# Nanobody recognition of ribosomal RNA large subunit methyltransferase H

The surface that this nanobody covered on bacterial ribosomal RNA large subunit methyltransferase H had three main parts: a strand with backbone available for hydrogen bonding, an alanine-rich helix face, and a proline-bearing loop just beyond the helix.

Target sequence: MKLQLIAVGHKMPDWINAGYADYVRRMPGDLQLALTEIKPGHRVAGADGARARQLEAARILAAITPGAVRVVLDERGTQATTRELAGWLENWMGEGLTPAFVIGGADGLDDSVKAGAGKLFGLSRLTLPHALARVILAEQLYRAACIIKGHPYHRD

Starting binder sequence: QVQLQESGGGLVQAGGSLRLSCTTSGFTFSRIILSWFRQAPGEEREFVGAIEARDGKTDYADSVKGRFTISRDNAKNTFYLQMNSLKTEDTAVYYCAAVELSFGDTQTATLYWGQGTQVTVSS

The two are predicted to dock like this:
Amino acid sequence: MKLQLIAVGHKMPDWINAGYADYVRRMPGDLQLALTEIKPGHRVAGADGARARQLEAARILAAITPGAVRVVLDERGTQATTRELAGWLENWMGEGLTPAFVIGGADGLDDSVKAGAGKLFGLSRLTLPHALARVILAEQLYRAACIIKGHPYHRD
Amino acid sequence: QVQLQESGGGLVQAGGSLRLSCTTSGFTFSRIILSWFRQAPGEEREFVGAIEARDGKTDYADSVKGRFTISRDNAKNTFYLQMNSLKTEDTAVYYCAAVELSFGDTQTATLYWGQGTQVTVSS
């Protein structure tokens, strides 16, 4: 099963790129994680971000692998434990499904991306910057993979 | 250079059918996601559906599921949108768009757009 991460933003700080890459390198071969960065939409100073979000939504929707289960990261989404996340991955693997995780930019995501989601997933009740959310998700996917494989990285 | 060209738009009566084509060139990878979008006057560009060129898997917006079918002819580098049971609300400029998929830890998705083709559904 190949996991897709679609994240708005490019030119991330070196520590973000390094942290993300560290956890991706650890992923098992049957749970590989691939990142697609979406160029942010153009923003006009003083205007709302709706047009930029709409442009980003088109880019996101075009990048999702057809037939993927869309998992949209949203602060108001359903929270889950790492074991619950591992359970989702096991269910998708057993069903021959591929998840596509979506992280919006600084202004969030257009409703068209959320409306078609198979899940709205909240990483935390805390507000997280989108760059850090990328690293946290990679760590949690690695931790969930360790639960699935019985690797001692995760302890209850 | 990557190019996308739509064709096949036109005027059709409600309940009718129309087939759009998107001819592609200049891609270097075998894994391409080809998508159809549409934009009605005064509206946002709306996702219609997508196909992955290599495996033929498709996905559709709920508004068109069961009426529209995306297919491919990889030998001709051409993708099709078959539109059946057309409704007046399907009137829009239809765009094809493409993303190349590569293998690796990180990629920047490059989204390419065609110029669009007008579809008008009259009552």

All structures and outcomes here were computed, and none has been checked by experiment. Residues are numbered sequentially along each chain, without an antibody numbering scheme.

In the starting model, the binder's CDR3 ran beside the strand, where its Gln107 and Ala109 hydrogen-bonded to the backbone of the target's Leu35 to Glu37 stretch. Binder framework residues Phe37, Phe47 and Trp113, with Val99 and Leu111 of CDR3, covered the target helix from Ala58 to Ala62. Binder Ile33 of CDR1 and Glu52 and Asp59 of CDR2 gathered around target Pro66. Each round altered the running best, initially this design, and was ranked against it.

Round 1. Here E52K was examined, and it diminished predicted binding. Binder Glu52 had rested against target Pro66, whereas the lysine variant could not be placed reliably on the target. The reversed charge or longer side chain may have suited this loop poorly, and glutamate was kept.

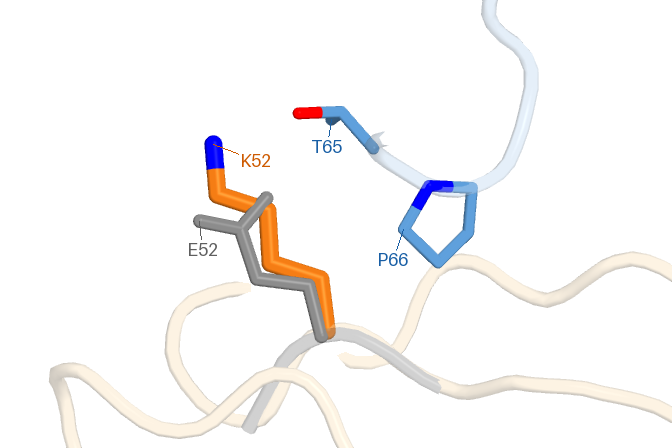
E52K is overlaid on the earlier pose near target Thr65 and Pro66, with the old side chain gray, the new one orange and target residues blue. Throughout, dashed lines are the polar contacts of just the one model drawn; some don't hold up in repeat predictions, and the text doesn't count them.

Round 2. D105P was likely a large improvement. In CDR3, Asp105 had only grazed target Leu35, but Pro105 formed a backbone hydrogen bond with it. Proline has no amide hydrogen to donate, so its part in such a bond falls to its carbonyl. Its ring restricts backbone rotation and plausibly held the loop in a shape suited to pairing with the strand. This variant became the running best.

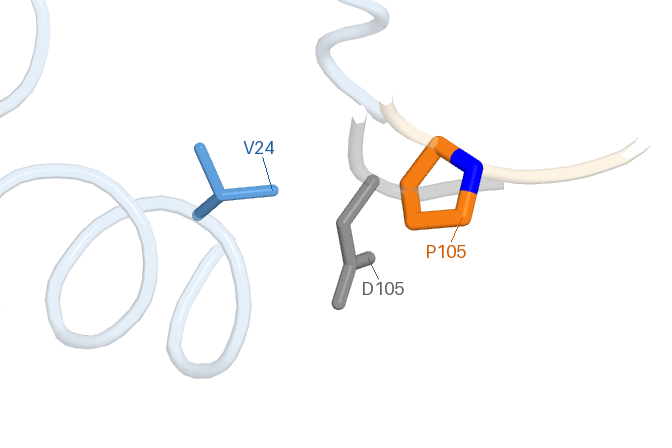
D105P is shown with target Val24.

Round 3. The binder with E52D/K57R was expected to bind far less avidly than the running best. Both original CDR2 residues had lain against target Pro66, and the variant had no dependable pose. Each substitution preserved charge, which suggested that reach or shape mattered, although their effects could not be separated.

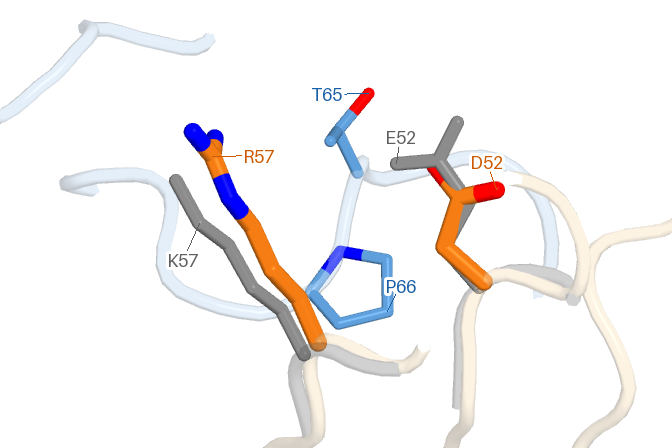
E52D/K57R is shown with target Thr65 and Pro66.

Round 4. With A109V, the binder was predicted to hold the target much less firmly. Ala109 of CDR3 had shared a backbone hydrogen bond with target Glu37, and no convincing complex emerged with valine. Branching so near the main chain may have been awkward where the two backbones met.

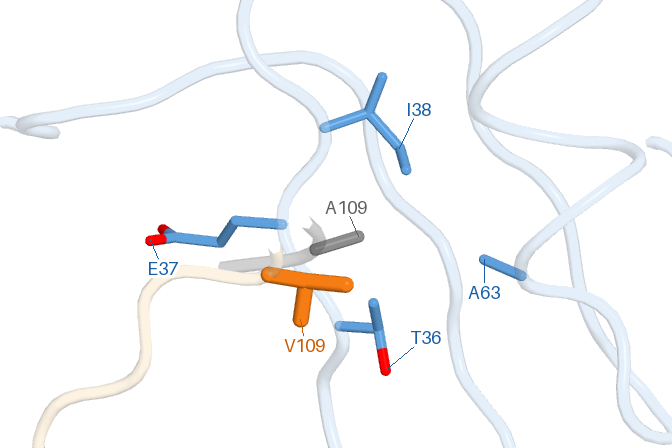
A109V is overlaid on the earlier pose beside target Thr36, Glu37, Ile38 and Ala63.

Round 5. P105Q was examined next, and modelled binding was greatly diminished. Binder Gln105 lost the backbone bond to target Leu35 and merely brushed that residue, while binder Leu111 lost its contact with target Arg59. Neutral glutamine thus resembled the original aspartate, implying that proline had contributed more than the removal of a charge.

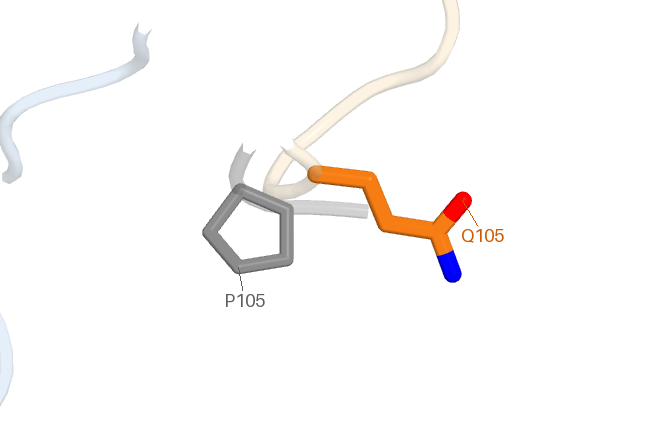
P105Q is shown, with no target residue near enough to be drawn.

Round 6. E52M/T108G was likely a severe setback. The binder adopted a different pose, in which its residue 52 left target Pro66 for Arg51, Gln54 and Leu55. Its CDR3 residue 108, formerly in light contact with target His10 and Glu37, now skimmed Ser112, Ala115 and Gly116. These new contacts reflected a displaced binder, and neither substitution could be blamed alone.

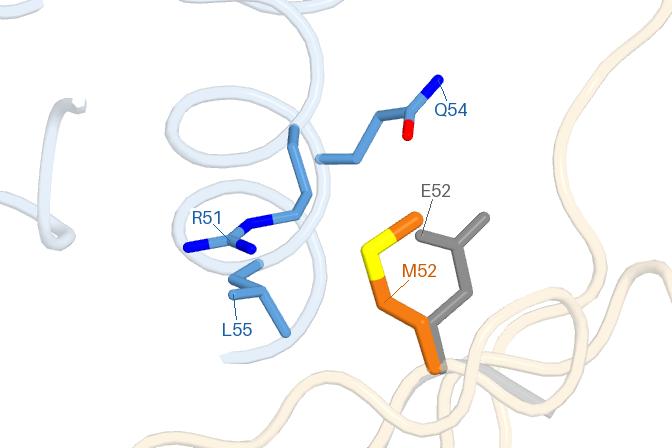
E52M is shown near target Arg51, Gln54 and Leu55, with the earlier binder overlaid on the variant.

Round 7. The binder with I33L was expected to bind much less avidly than the running best. Ile33 of CDR1 had packed against target Pro66, but the leucine variant found no well-defined position. Because the two side chains are similarly hydrophobic isomers, the result pointed to the placement of the branch.

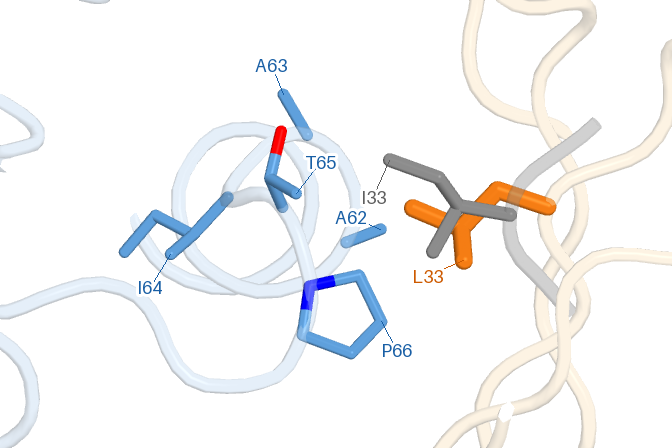
I33L is shown with target residues Ala62 through Pro66.

Round 8. With I33N/V99I, the modelled binder held the target far less firmly. Binder Ile33 and Val99 had covered target Pro66 and Ala62, respectively, and the variant's contacts could not be assigned with confidence. A polar amide may have matched the proline ring poorly, or isoleucine may have crowded the helix, but the pair left this unresolved.

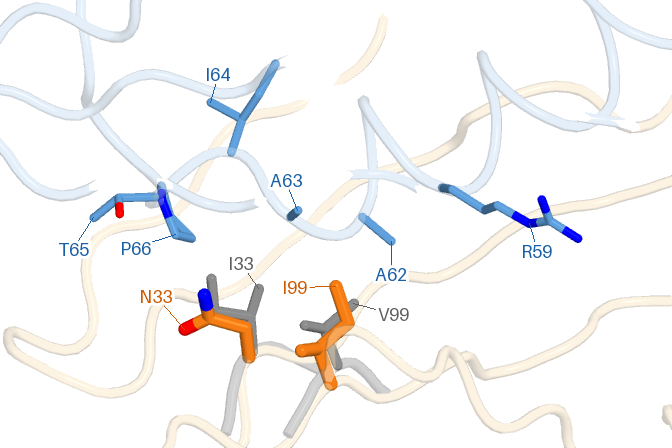
I33N/V99I is overlaid on the earlier pose beside target Arg59 and Ala62 through Pro66.

Round 9. Here I33M/T106Q was examined, and it sharply diminished predicted binding. Binder Ile33 had met target Pro66, and Thr106 of CDR3 had lain against the strand at target Leu35. No reliable pose remained. Both substitutions exchanged a beta-branched side chain for a longer, more flexible one, and either could have loosened the fit.

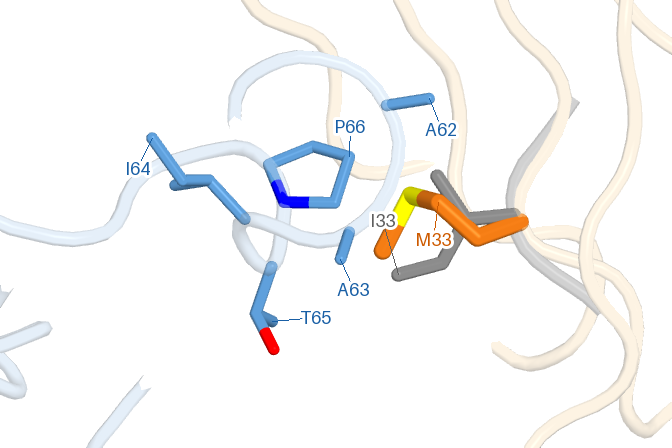
I33M is overlaid on the earlier pose beside target Ala62 through Pro66.

Round 10. T58Y was likely a setback. This CDR2 position made only glancing contact with target Pro66 and Gly67, whether it held threonine or tyrosine. The aromatic ring gained no packing, and the contacts did not explain the decline.

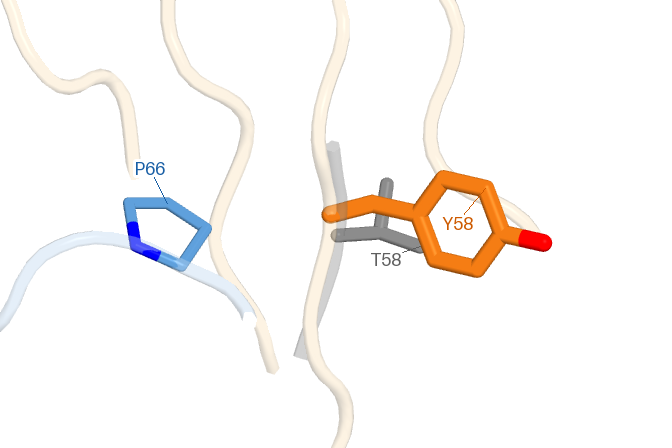
T58Y is shown with target Pro66.

Round 11. The binder with T108K/A109V was predicted to bind far less avidly than the running best. Binder Thr108 had lightly touched target His10 and Glu37, next to the backbone bond made by Ala109, and the variant's placement was uncertain. Lysine might in principle pair with the glutamate, but it did not rescue the valine substitution of round 4.

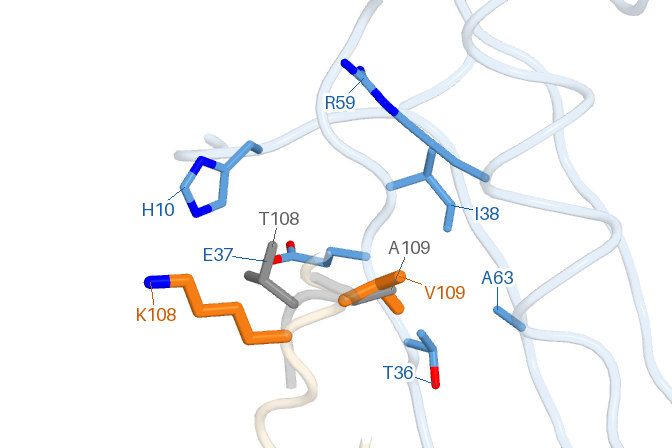
T108K/A109V is overlaid on the earlier pose beside target His10, Thr36, Glu37, Ile38, Arg59 and Ala63.

Round 12. With K57R/Q107E, the binder was computed to hold the target much less firmly. Binder Glu107 kept the backbone bonds to target Leu35 and Glu37, and hydrogen-bonded to Thr36 where glutamine had packed against it. Binder Arg57 touched target Pro66 less than lysine had, while binder Asp59 gained contact with target Gly67. A negative charge near Glu37 or looser packing at Pro66 may have outweighed the additions. The running best still carried D105P alone.

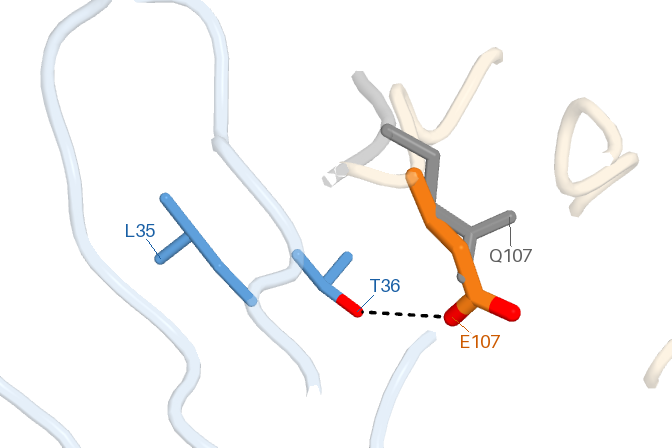
Q107E is shown with target Leu35 and Thr36.

Round 13. The pair T110D/L111F was examined, and it enhanced predicted binding. In CDR3, Phe111 retained leucine's contacts with target Arg59 and Ala62 and also reached Ile38, bridging helix and strand. Binder Thr108 gained packing and a hydrogen bond with target Glu37. Binder residue 110 had no persistent target contact before or after, although that did not exclude a contribution. Both substitutions passed into the running best.

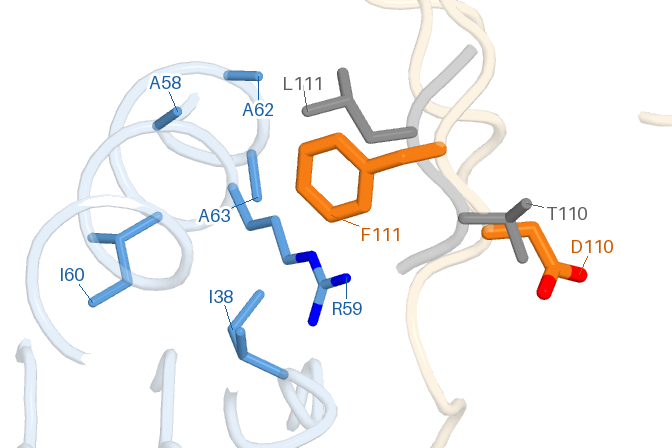
T110D/L111F is shown with target Ile38, Ala58, Arg59, Ile60, Ala62 and Ala63.

Round 14. F111L was likely a wash. Restoring the binder's leucine kept the contact with target Arg59 but gave up Ile38 and Ala62, and binder Thr108 lost its hold on target Glu37. Those contacts therefore seemed dispensable. Since binder Asp110 remained, it may have supplied much of the preceding gain, by a route the contacts did not reveal. The running best retained Phe111.

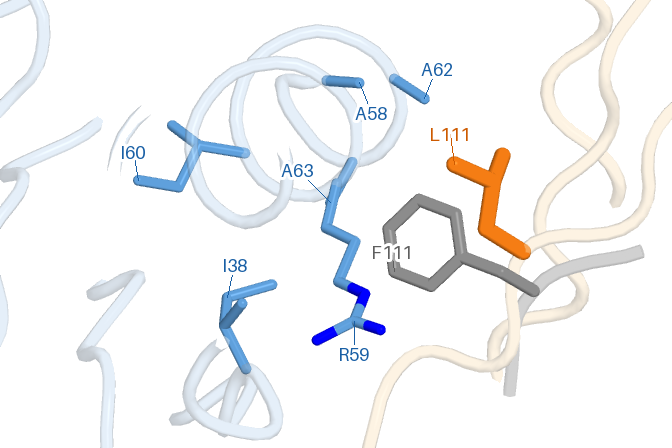
F111L is shown with target Ile38, Ala58, Arg59, Ile60, Ala62 and Ala63.

Round 15. The binder with A109V, now alongside Asp110 and Phe111, was expected to bind less avidly than the running best. Val109 kept the backbone bond to target Glu37 and added contact with Thr36, while binder Phe111 traded target Ile38 for Ala58. The penalty was milder than in round 4, but again suggested that extra bulk disturbed the seating of CDR3.

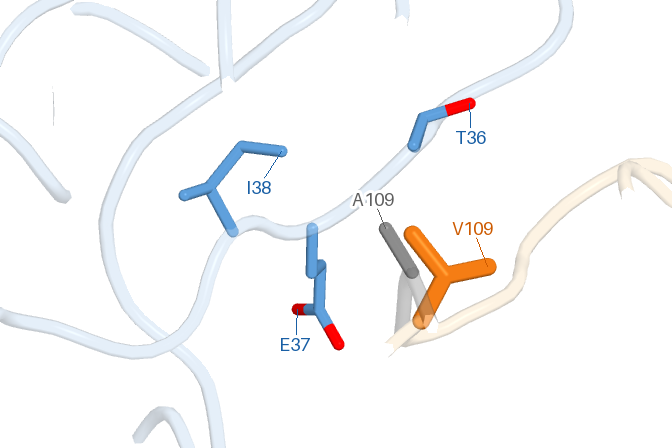
A109V is shown with target Thr36, Glu37 and Ile38.

Round 16. With T58G, the modelled binder held the target less firmly. Binder residue 58 stayed at the fringe of target Pro66 and Gly67. Binder Ile33 and Asp59 gained contacts with target Ala63 and Gly67, respectively, while binder Thr108 ceased to pack against target Glu37. As both tyrosine and glycine fared worse, threonine may have supported the shape of CDR2.

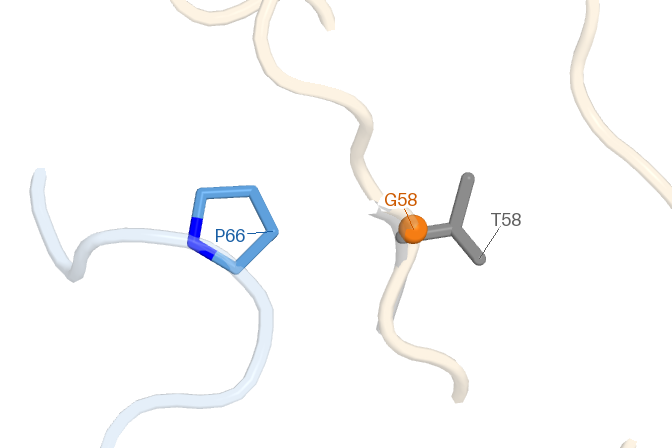
T58G is shown with target Pro66.

The best design overall was that of round 13, carrying D105P/T110D/L111F. It ranked far above the start and had a confidently predicted interface.

Final binder sequence: QVQLQESGGGLVQAGGSLRLSCTTSGFTFSRIILSWFRQAPGEEREFVGAIEARDGKTDYADSVKGRFTISRDNAKNTFYLQMNSLKTEDTAVYYCAAVELSFGPTQTADFYWGQGTQVTVSS

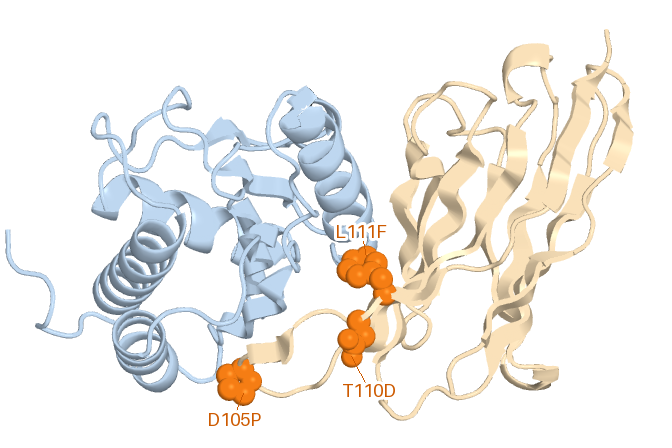
The final complex is shown with the target pale blue, the binder pale orange and the side chains that differ from the start as orange spheres.

Against this target, the predictions favored a CDR3 that paired its backbone with target Leu35 and Glu37, using a rigid proline at binder position 105, a small alanine at 109 and, less certainly, a neutral glutamine at 107. The helix was covered by the binder's hydrophobic Phe37, Phe47, Val99 and Trp113, with either phenylalanine or leucine at 111 and apparently aspartate at 110. Around target Pro66, the preferred binder residues were beta-branched Ile33, acidic Glu52 and peripheral Thr58, with Lys57 and Asp59 retained.

The predictions disfavored aspartate or glutamine at binder position 105, valine at 109, and every substitution tried around the proline loop, even conservative ones, although several were tested only in pairs. Added contacts alone did not ensure better predicted binding, and backbone pairing and side-chain shape appeared to count for more.